The site poses a mixed chemical problem: exposed aliphatic side chains lie on helices among many aspartates and glutamates, so a binder has to cover a greasy surface while accommodating the negative charge around it. The target is a carrier domain-containing protein from an Acidobacteriota bacterium, possibly just one domain of it, and the binder is an antibody Fv.

Target sequence: MSSIEMVEDIKRLIIELKPEVAGKVNDEARLQSEIGLTSVEIIDLVIAAEDEFEIEIPDDDTGELMDATVLDLALRVKSLISV

Starting design: VH: QVQLVQSGAEVKKPGSSVKVSCKASGGSLRKEFLSWVRQAPGQGLEWMGWIVRFFKKENYAQKFQGRVIITADESSNTAYMELNSLKSEDTAVYYCAKMTKGRYIRGSPESYEPPDIWGQGTMVTVSS VL: DIVLTQTPLSLPVSLGDQASISCRSSQSLLYSNGNTLLHWYLQKPGQSPKLLIYKVSNRESGVPDRFSGSGSGTDFTLKISRVEAEDLGVYFCSQANPDVEVTFGAGTKLELK

Predicted complex (target, then binder):
Amino acid sequence: MSSIEMVEDIKRLIIELKPEVAGKVNDEARLQSEIGLTSVEIIDLVIAAEDEFEIEIPDDDTGELMDATVLDLALRVKSLISV
Amino acid sequence: QVQLVQSGAEVKKPGSSVKVSCKASGGSLRKEFLSWVRQAPGQGLEWMGWIVRFFKKENYAQKFQGRVIITADESSNTAYMELNSLKSEDTAVYYCAKMTKGRYIRGSPESYEPPDIWGQGTMVTVSS
Amino acid sequence: DIVLTQTPLSLPVSLGDQASISCRSSQSLLYSNGNTLLHWYLQKPGQSPKLLIYKVSNRESGVPDRFSGSGSGTDFTLKISRVEAEDLGVYFCSQANPDVEVTFGAGTKLELK
């Protein structure tokens, strides 16, 4: 799975979670400060991504995921999918 | 179902600190918002703050900013609330409470649920 | 900061009475996703608070249908159609904004005359 494909999947999950932010969702947008996801919604996004891609995001550097960009999250998720 | 069990009652002197524990069983606190709420005798409920361990993130009510420290330990599935520089006005029952995380249910992704699982409470008495 | 004002602070009743408790918010609790994040708790003596009603009108599992919540925007009401002994205690309204900041009303003590 390419980085481009993963980014589009993360965007889809965000829009499914909160359709009203669709116009704010782009690769470089920050989840909380720019897209406007709440802390609860970002936890839900993480859970949705873990379920969709059958991964578990480890605790390392997770504090930065709260206001990561869409691209940052996508790259983190992609890094956890084997081969 | 998750259960929250808190540490026992404490008697403290003014100027000291207290650290109350809240251990979860039947589920992990890792991605849960765990709040601390206190209640002085005969009075209402006062939110102190929350922690979510996954993001290493805390949020404190303005009244308690600088005096309260909320932490969590994943290895023991336990959260802690420490209140410093105790005064007689801090005499209260201290509760931990978790939101049922916005359970991701397909077709209903909303996660704005109130604290619904509460610990039994810990009485902290501050007396000279 | 959101302030929740409950009235009355004490509500003496006889068993079988209707009871009505008001909660007024200093600002709207309707958020952009369409949710109104106003909740009701009952606390019996010596116990932790117990969730009764969430998001204005939804009864938590196991809560009898004699409890109902209503309201919108800033004005909310909890009604008990026929008070039973097990309903006695202190009722709190509460809000939990989308970033999980929580506020409680001062409480309404439902007690026998």

Every structure and outcome here is predicted by computation, and none is measured. Binder residues carry H: or L: for the heavy or light chain, and target residues have no prefix. Numbering is sequential along each chain. The parent is the best design so far.

## Mutant 1

H:F33Q/H:F55L/L:D99E replaces two aromatic rings. H:Phe33 rests on Ser39, Val40 and Ile43, while H:Phe55 in CDR-H2 lies against Ile42, Ile43, Val46, Leu65 and Met66. L:Asp99 grazes Thr38.

The mutant scores far below the parent and yields no reliable pose. Lost hydrophobic packing is a plausible cause, though no single mutation can be blamed.

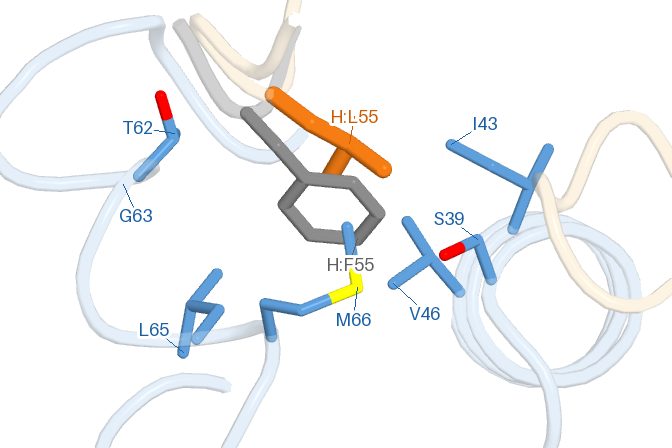
H:F55L is overlaid on the parent's pose near Ile43, Val46 and Met66, with the old side chain gray, the new one orange and target residues blue. Each close-up shows one of several predicted models, with close polar atoms joined by dashes; some don't hold up in repeat predictions, and the text doesn't count them.

## Mutant 2

In H:F54A/H:F55Y/H:P109D, the H:Phe55 ring acquires a hydroxyl. Its neighbor H:Phe54 originally covers Val46, Ile57 and Thr62, and H:Pro109 touches Leu17.

This set is predicted to weaken binding greatly, and the complex cannot be placed with confidence. Removing a ring while bringing polar groups to nonpolar contacts probably suits the surface poorly.

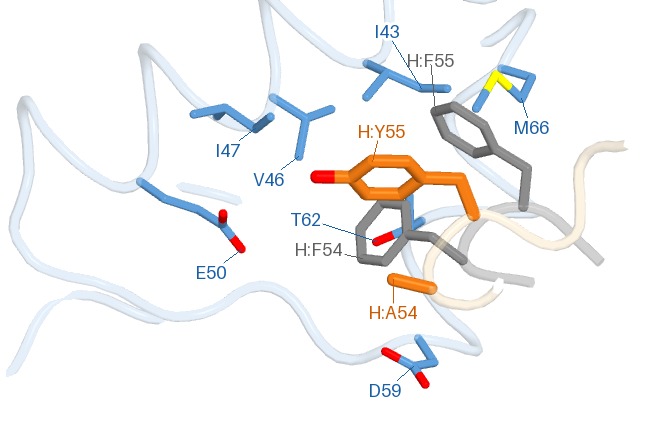
H:F54A/H:F55Y is shown with Ile43, Val46, Ile47, Thr62 and Met66.

## Mutant 3

H:F54M/H:K101R/H:R103Y exchanges the H:Phe54 ring for a flexible thioether. In CDR-H3, H:Lys101 leans on Ile47 and H:Arg103 has no stable partner.

The mutant comes out ahead in the prediction and becomes the parent. In a shifted pose, H:Met54 meets Ile47 and keeps the backbone hydrogen bond to Thr62, H:Arg101 forms a salt bridge with Asp44, and H:Tyr103 contacts Asp51. H:Lys31 also pairs with Asp51, and H:Phe55 reaches Thr62. Better charge pairing may contribute, but the mutations share the credit.

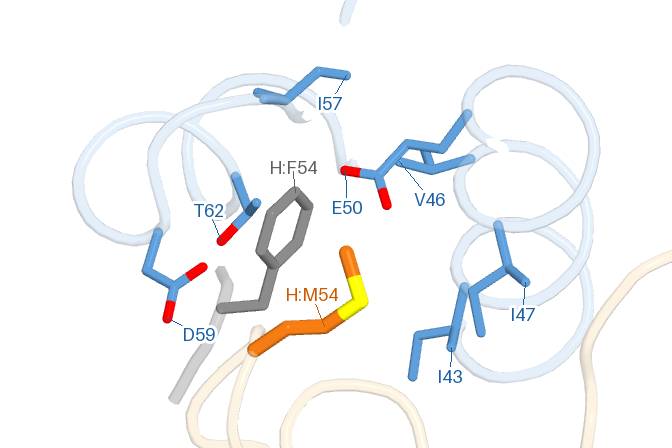
H:F54M appears beside Val46, Ile47, Ile57 and Thr62.

## Mutant 4

H:F55H/H:Y104W/L:D99L alters the ring that now spans Ile43, Val46, Thr62 and Met66. H:Tyr104 brushes Leu17 and Asp44, and L:Asp99 hydrogen-bonds to Thr38.

The combination is expected to hurt badly, and no dependable pose emerges. Histidine may be too polar for this patch, although the other mutations could also matter.

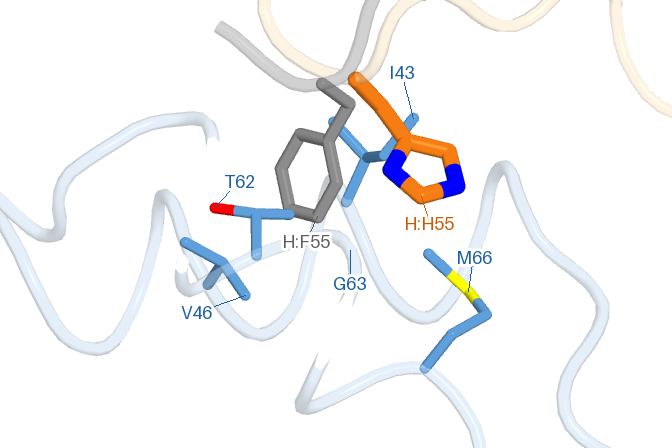
H:F55H is drawn among Ile43, Val46, Thr62 and Met66.

## Mutant 5

H:M54L/H:I105V/H:R106G changes the methionine on Ile47 and two CDR-H3 residues. H:Ile105 skims Arg12, Glu16, Ala48 and Glu52, while H:Arg106 makes no lasting contact.

The mutant scores below the parent. H:Leu54 sits on Thr62 instead of Ile47, neither new CDR-H3 residue engages the target, and H:Arg30 loses its salt bridge to Glu56. These losses, or extra loop flexibility from glycine, may be responsible.

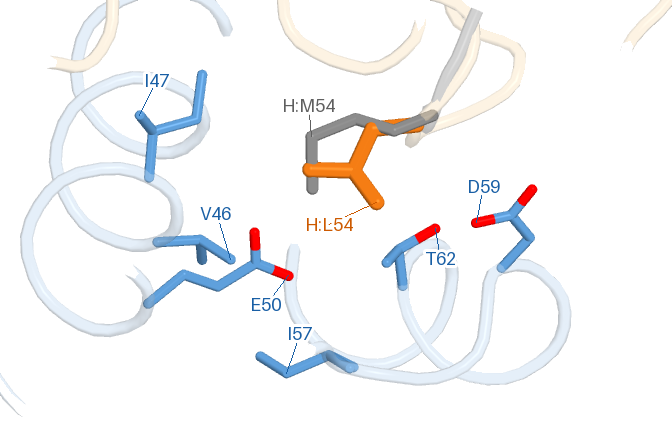
H:M54L is shown near Val46, Ile47 and Thr62.

## Mutant 6

H:R106N alone removes the charge of that unpartnered arginine.

It is predicted to be harmless but brings no gain, so the parent stays. Asparagine also finds no partner, suggesting that this side chain matters little in the current pose.

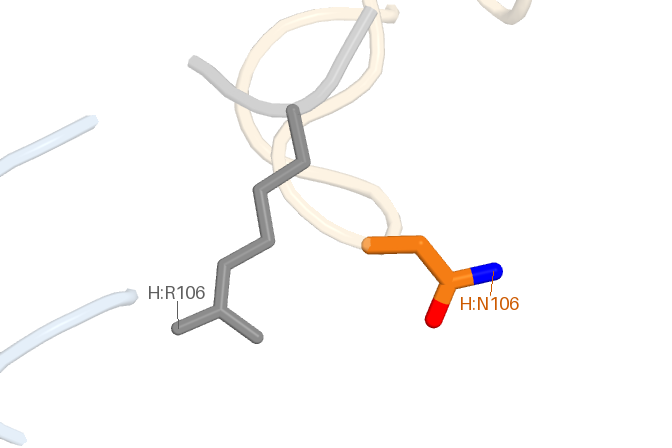
H:R106N is shown with the parent overlaid on the mutant's pose and no target residue close enough to draw.

## Mutant 7

H:M54L/H:K57M/L:E101I again replaces the methionine on Ile47. H:Lys57 lies against Ile43, and L:Glu101 has no consistent contact.

The mutant scores level with the parent and is not kept. H:Leu54 again rests on Thr62, H:Met57 touches Ser39 and Ile43, and L:Ile101 stays unengaged. Leucine therefore seems tolerable here and may not explain the loss in mutant 5.

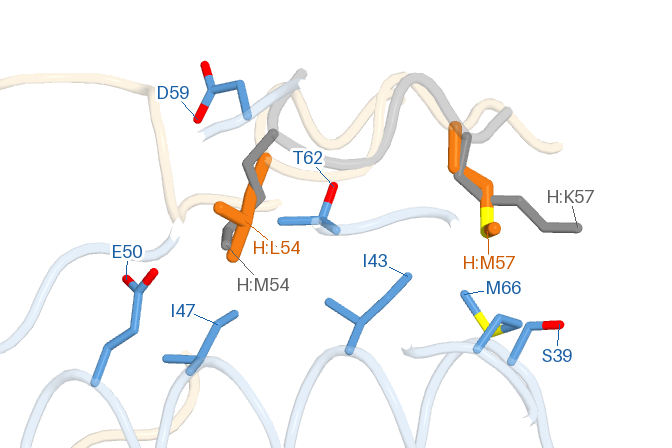
H:M54L/H:K57M appears with Ser39, Ile43, Ile47 and Thr62.

## Mutant 8

H:F55M/H:Y104F/L:S32N swaps the ring on Ile43, Val46, Thr62 and Met66 for a nonpolar chain. H:Tyr104 has only glancing contacts, and L:Ser32 hydrogen-bonds to Glu20.

The prediction puts this mutant behind. Yet H:Met55 keeps the same partners, H:Phe104 settles against Leu13, Glu16, Leu17 and Ala48, and L:Asn32 retains the hydrogen bond. The contacts do not explain the loss; perhaps a rigid ring fills the patch better than methionine.

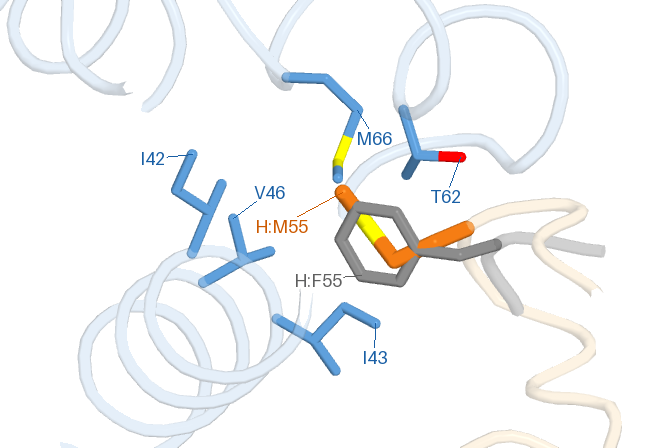
H:F55M is drawn against Ile43, Val46, Thr62 and Met66.

## Mutant 9

H:V52I adds one carbon to a CDR-H2 side chain that only just reaches Ile43.

The mutation is predicted to strengthen binding and is carried forward. H:Ile52 now packs against Ile43, and H:Met54 gains Val46 and Glu50. The added bulk probably fills a small gap and helps seat the loop.

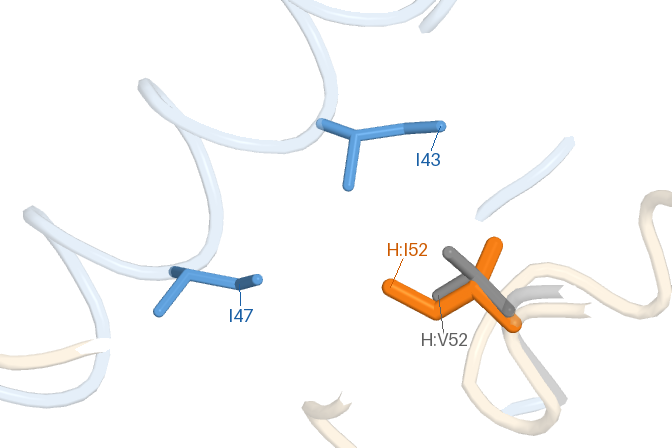
H:V52I is shown beside Ile43 and Ile47.

## Mutant 10

H:S111G removes a CDR-H3 side chain that has no regular target partner.

The prediction is essentially unchanged, and the parent stands. Glycine makes no stable contact either, so the serine hydroxyl appears dispensable.

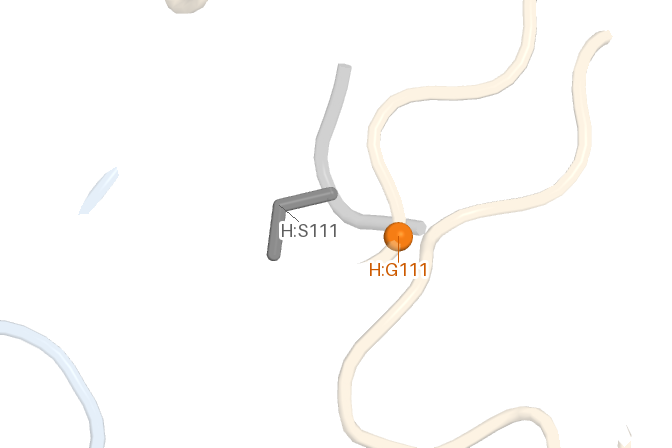
H:S111G is shown with the parent superposed on the mutant's pose and no target residue within drawing range.

## Mutant 11

H:R101E reverses the charge of the residue paired with Asp44.

The mutant scores far below the parent. H:Glu101 makes no lasting contact, and H:Met54 slips off Val46. The likely cause is the lost salt bridge, compounded by repulsion from an acidic surface.

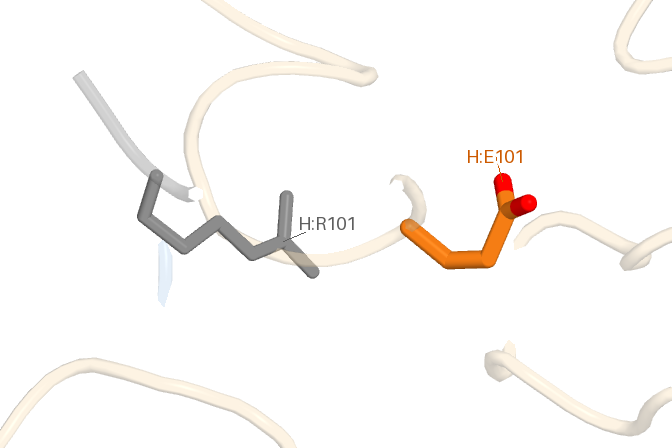
H:R101E is shown with the parent laid over the mutant's pose and no target residue near enough to include.

## Mutant 12

H:W50F/H:G102P/L:S32Y involves three loops. H:Trp50 covers Val40, H:Gly102 grazes Asp51, and L:Ser32 hydrogen-bonds to Glu20.

Together they are predicted to be harmful. H:Phe50 hardly reaches Val40, H:Pro102 brushes Asp44, and L:Tyr32 trades Glu20 for packing on Leu17 and Glu41 and a hydrogen bond to Asp44. L:Asp99 ends up near Glu41. That repulsion and the thinner cover on Val40 may outweigh the new contacts.

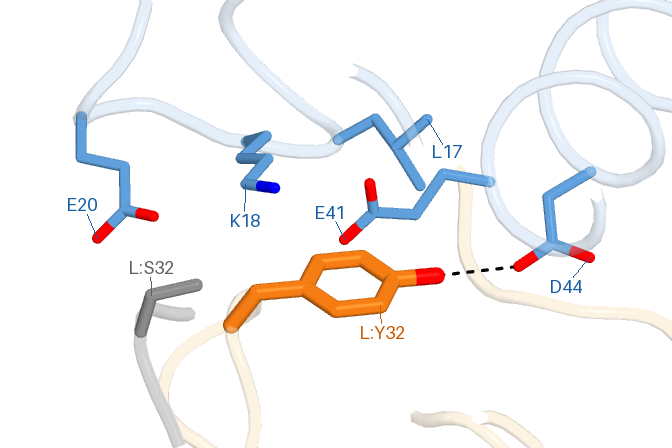
L:S32Y appears with Leu17, Glu20, Glu41 and Asp44.

## Mutant 13

H:K57M/H:S111R/L:V100L changes three loosely engaged residues. H:Lys57 skims Ser39 and Ile43, H:Ser111 has no partner, and L:Val100 just meets Val40.

The set is expected to help, and the mutant becomes the parent. H:Met57 lies on Met66, L:Leu100 covers Val40, and H:Arg111 takes over the Asp44 salt bridge from H:Arg101. H:Arg106 now pairs with Glu52. Fuller packing and charge pairing both plausibly contribute, though their shares cannot be separated.

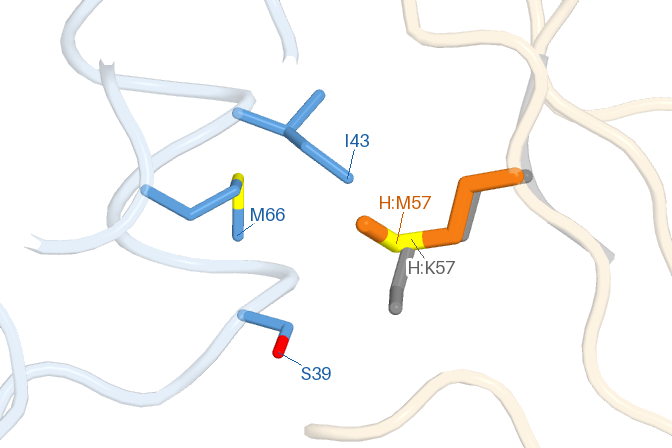
H:K57M is drawn with Ser39, Ile43 and Met66.

## Mutant 14

H:F55N/H:K56N/H:G107Y puts an amide in place of the ring on the hydrophobic patch. H:Lys56 lies along Asp59 and pairs with Asp60, and the H:Gly107 backbone hydrogen-bonds to Glu16.

This mutant comes out far behind in the prediction. The pose moves: H:Asn55 keeps only Ile43, H:Asn56 disengages, and H:Tyr107 rests on Glu16. H:Ile52 and H:Met54 lose contacts too. CDR-H2 seems to be unseated, which a new H:Arg53 salt bridge to Asp59 does not offset.

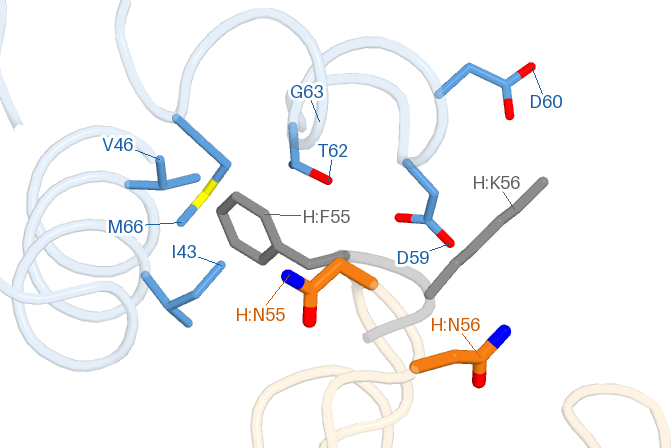
H:F55N/H:K56N is shown near Ile43, Val46, Asp59, Asp60 and Met66.

## Mutant 15

H:F55S alone replaces the ring on Ile43, Val46, Thr62 and Met66 with a small polar group.

It is predicted to weaken binding sharply. H:Ser55 reaches only Ile43 and Thr62, while H:Ile52 leaves Ile43 and H:Met54 loses its packing on Glu50 and Thr62. The phenyl ring apparently both covers the patch and holds its neighbors in place.

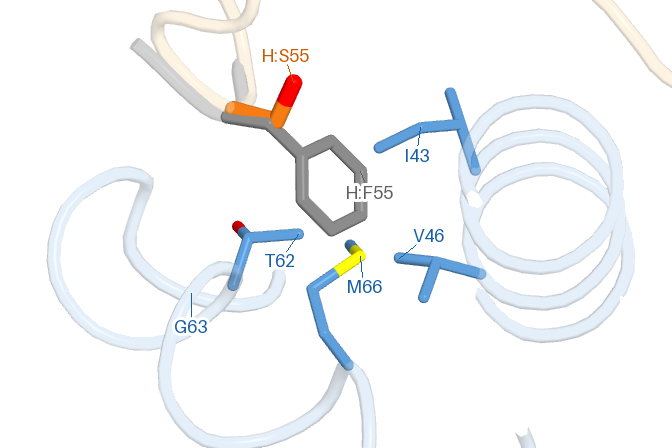
H:F55S appears among Ile43, Val46, Thr62 and Met66.

## What the predictions favor

The best design is mutant 13, which carries H:V52I/H:F54M/H:K57M/H:K101R/H:R103Y/H:S111R/L:V100L. It scores far above the start, and its interface is modelled with confidence.

Final design: VH: QVQLVQSGAEVKKPGSSVKVSCKASGGSLRKEFLSWVRQAPGQGLEWMGWIIRMFKMENYAQKFQGRVIITADESSNTAYMELNSLKSEDTAVYYCAKMTRGYYIRGSPERYEPPDIWGQGTMVTVSS VL: DIVLTQTPLSLPVSLGDQASISCRSSQSLLYSNGNTLLHWYLQKPGQSPKLLIYKVSNRESGVPDRFSGSGSGTDFTLKISRVEAEDLGVYFCSQANPDLEVTFGAGTKLELK

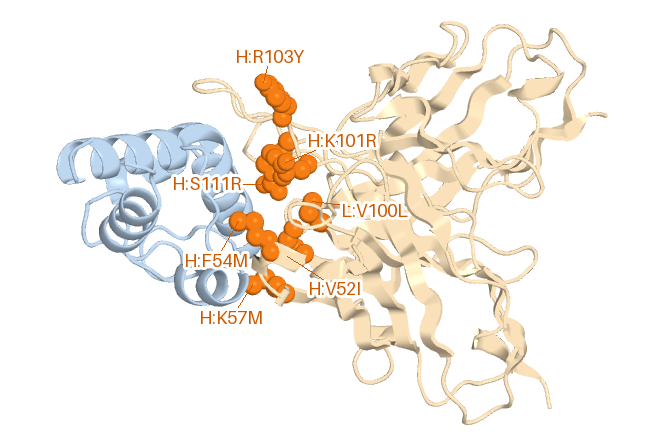
The whole final complex shows the target in pale blue and the binder in pale orange, with side chains that differ from the start as orange spheres.

The predictions favor a hydrophobic center built on H:Phe55, facing Ile43, Val46, Thr62 and Met66. Every mutant lacking it falls behind, the methionine version least, though only serine is tested alone. Around it they favor nonpolar side chains long enough to reach the target: H:Ile52 on Ile43, H:Met54 on Ile47, H:Met57 on Met66, and H:Phe33 and L:Leu100 on Val40. Of these, only H:Ile52 is supported by a single mutation.

At the acidic rim they favor positive residues, with H:Arg30, H:Lys31 and H:Lys56 in salt bridges and either H:Arg101 or H:Arg111 paired with Asp44. They disfavor small or polar replacements for H:Phe55, an acid in place of H:Arg101 and, less certainly, reduced cover over Val40.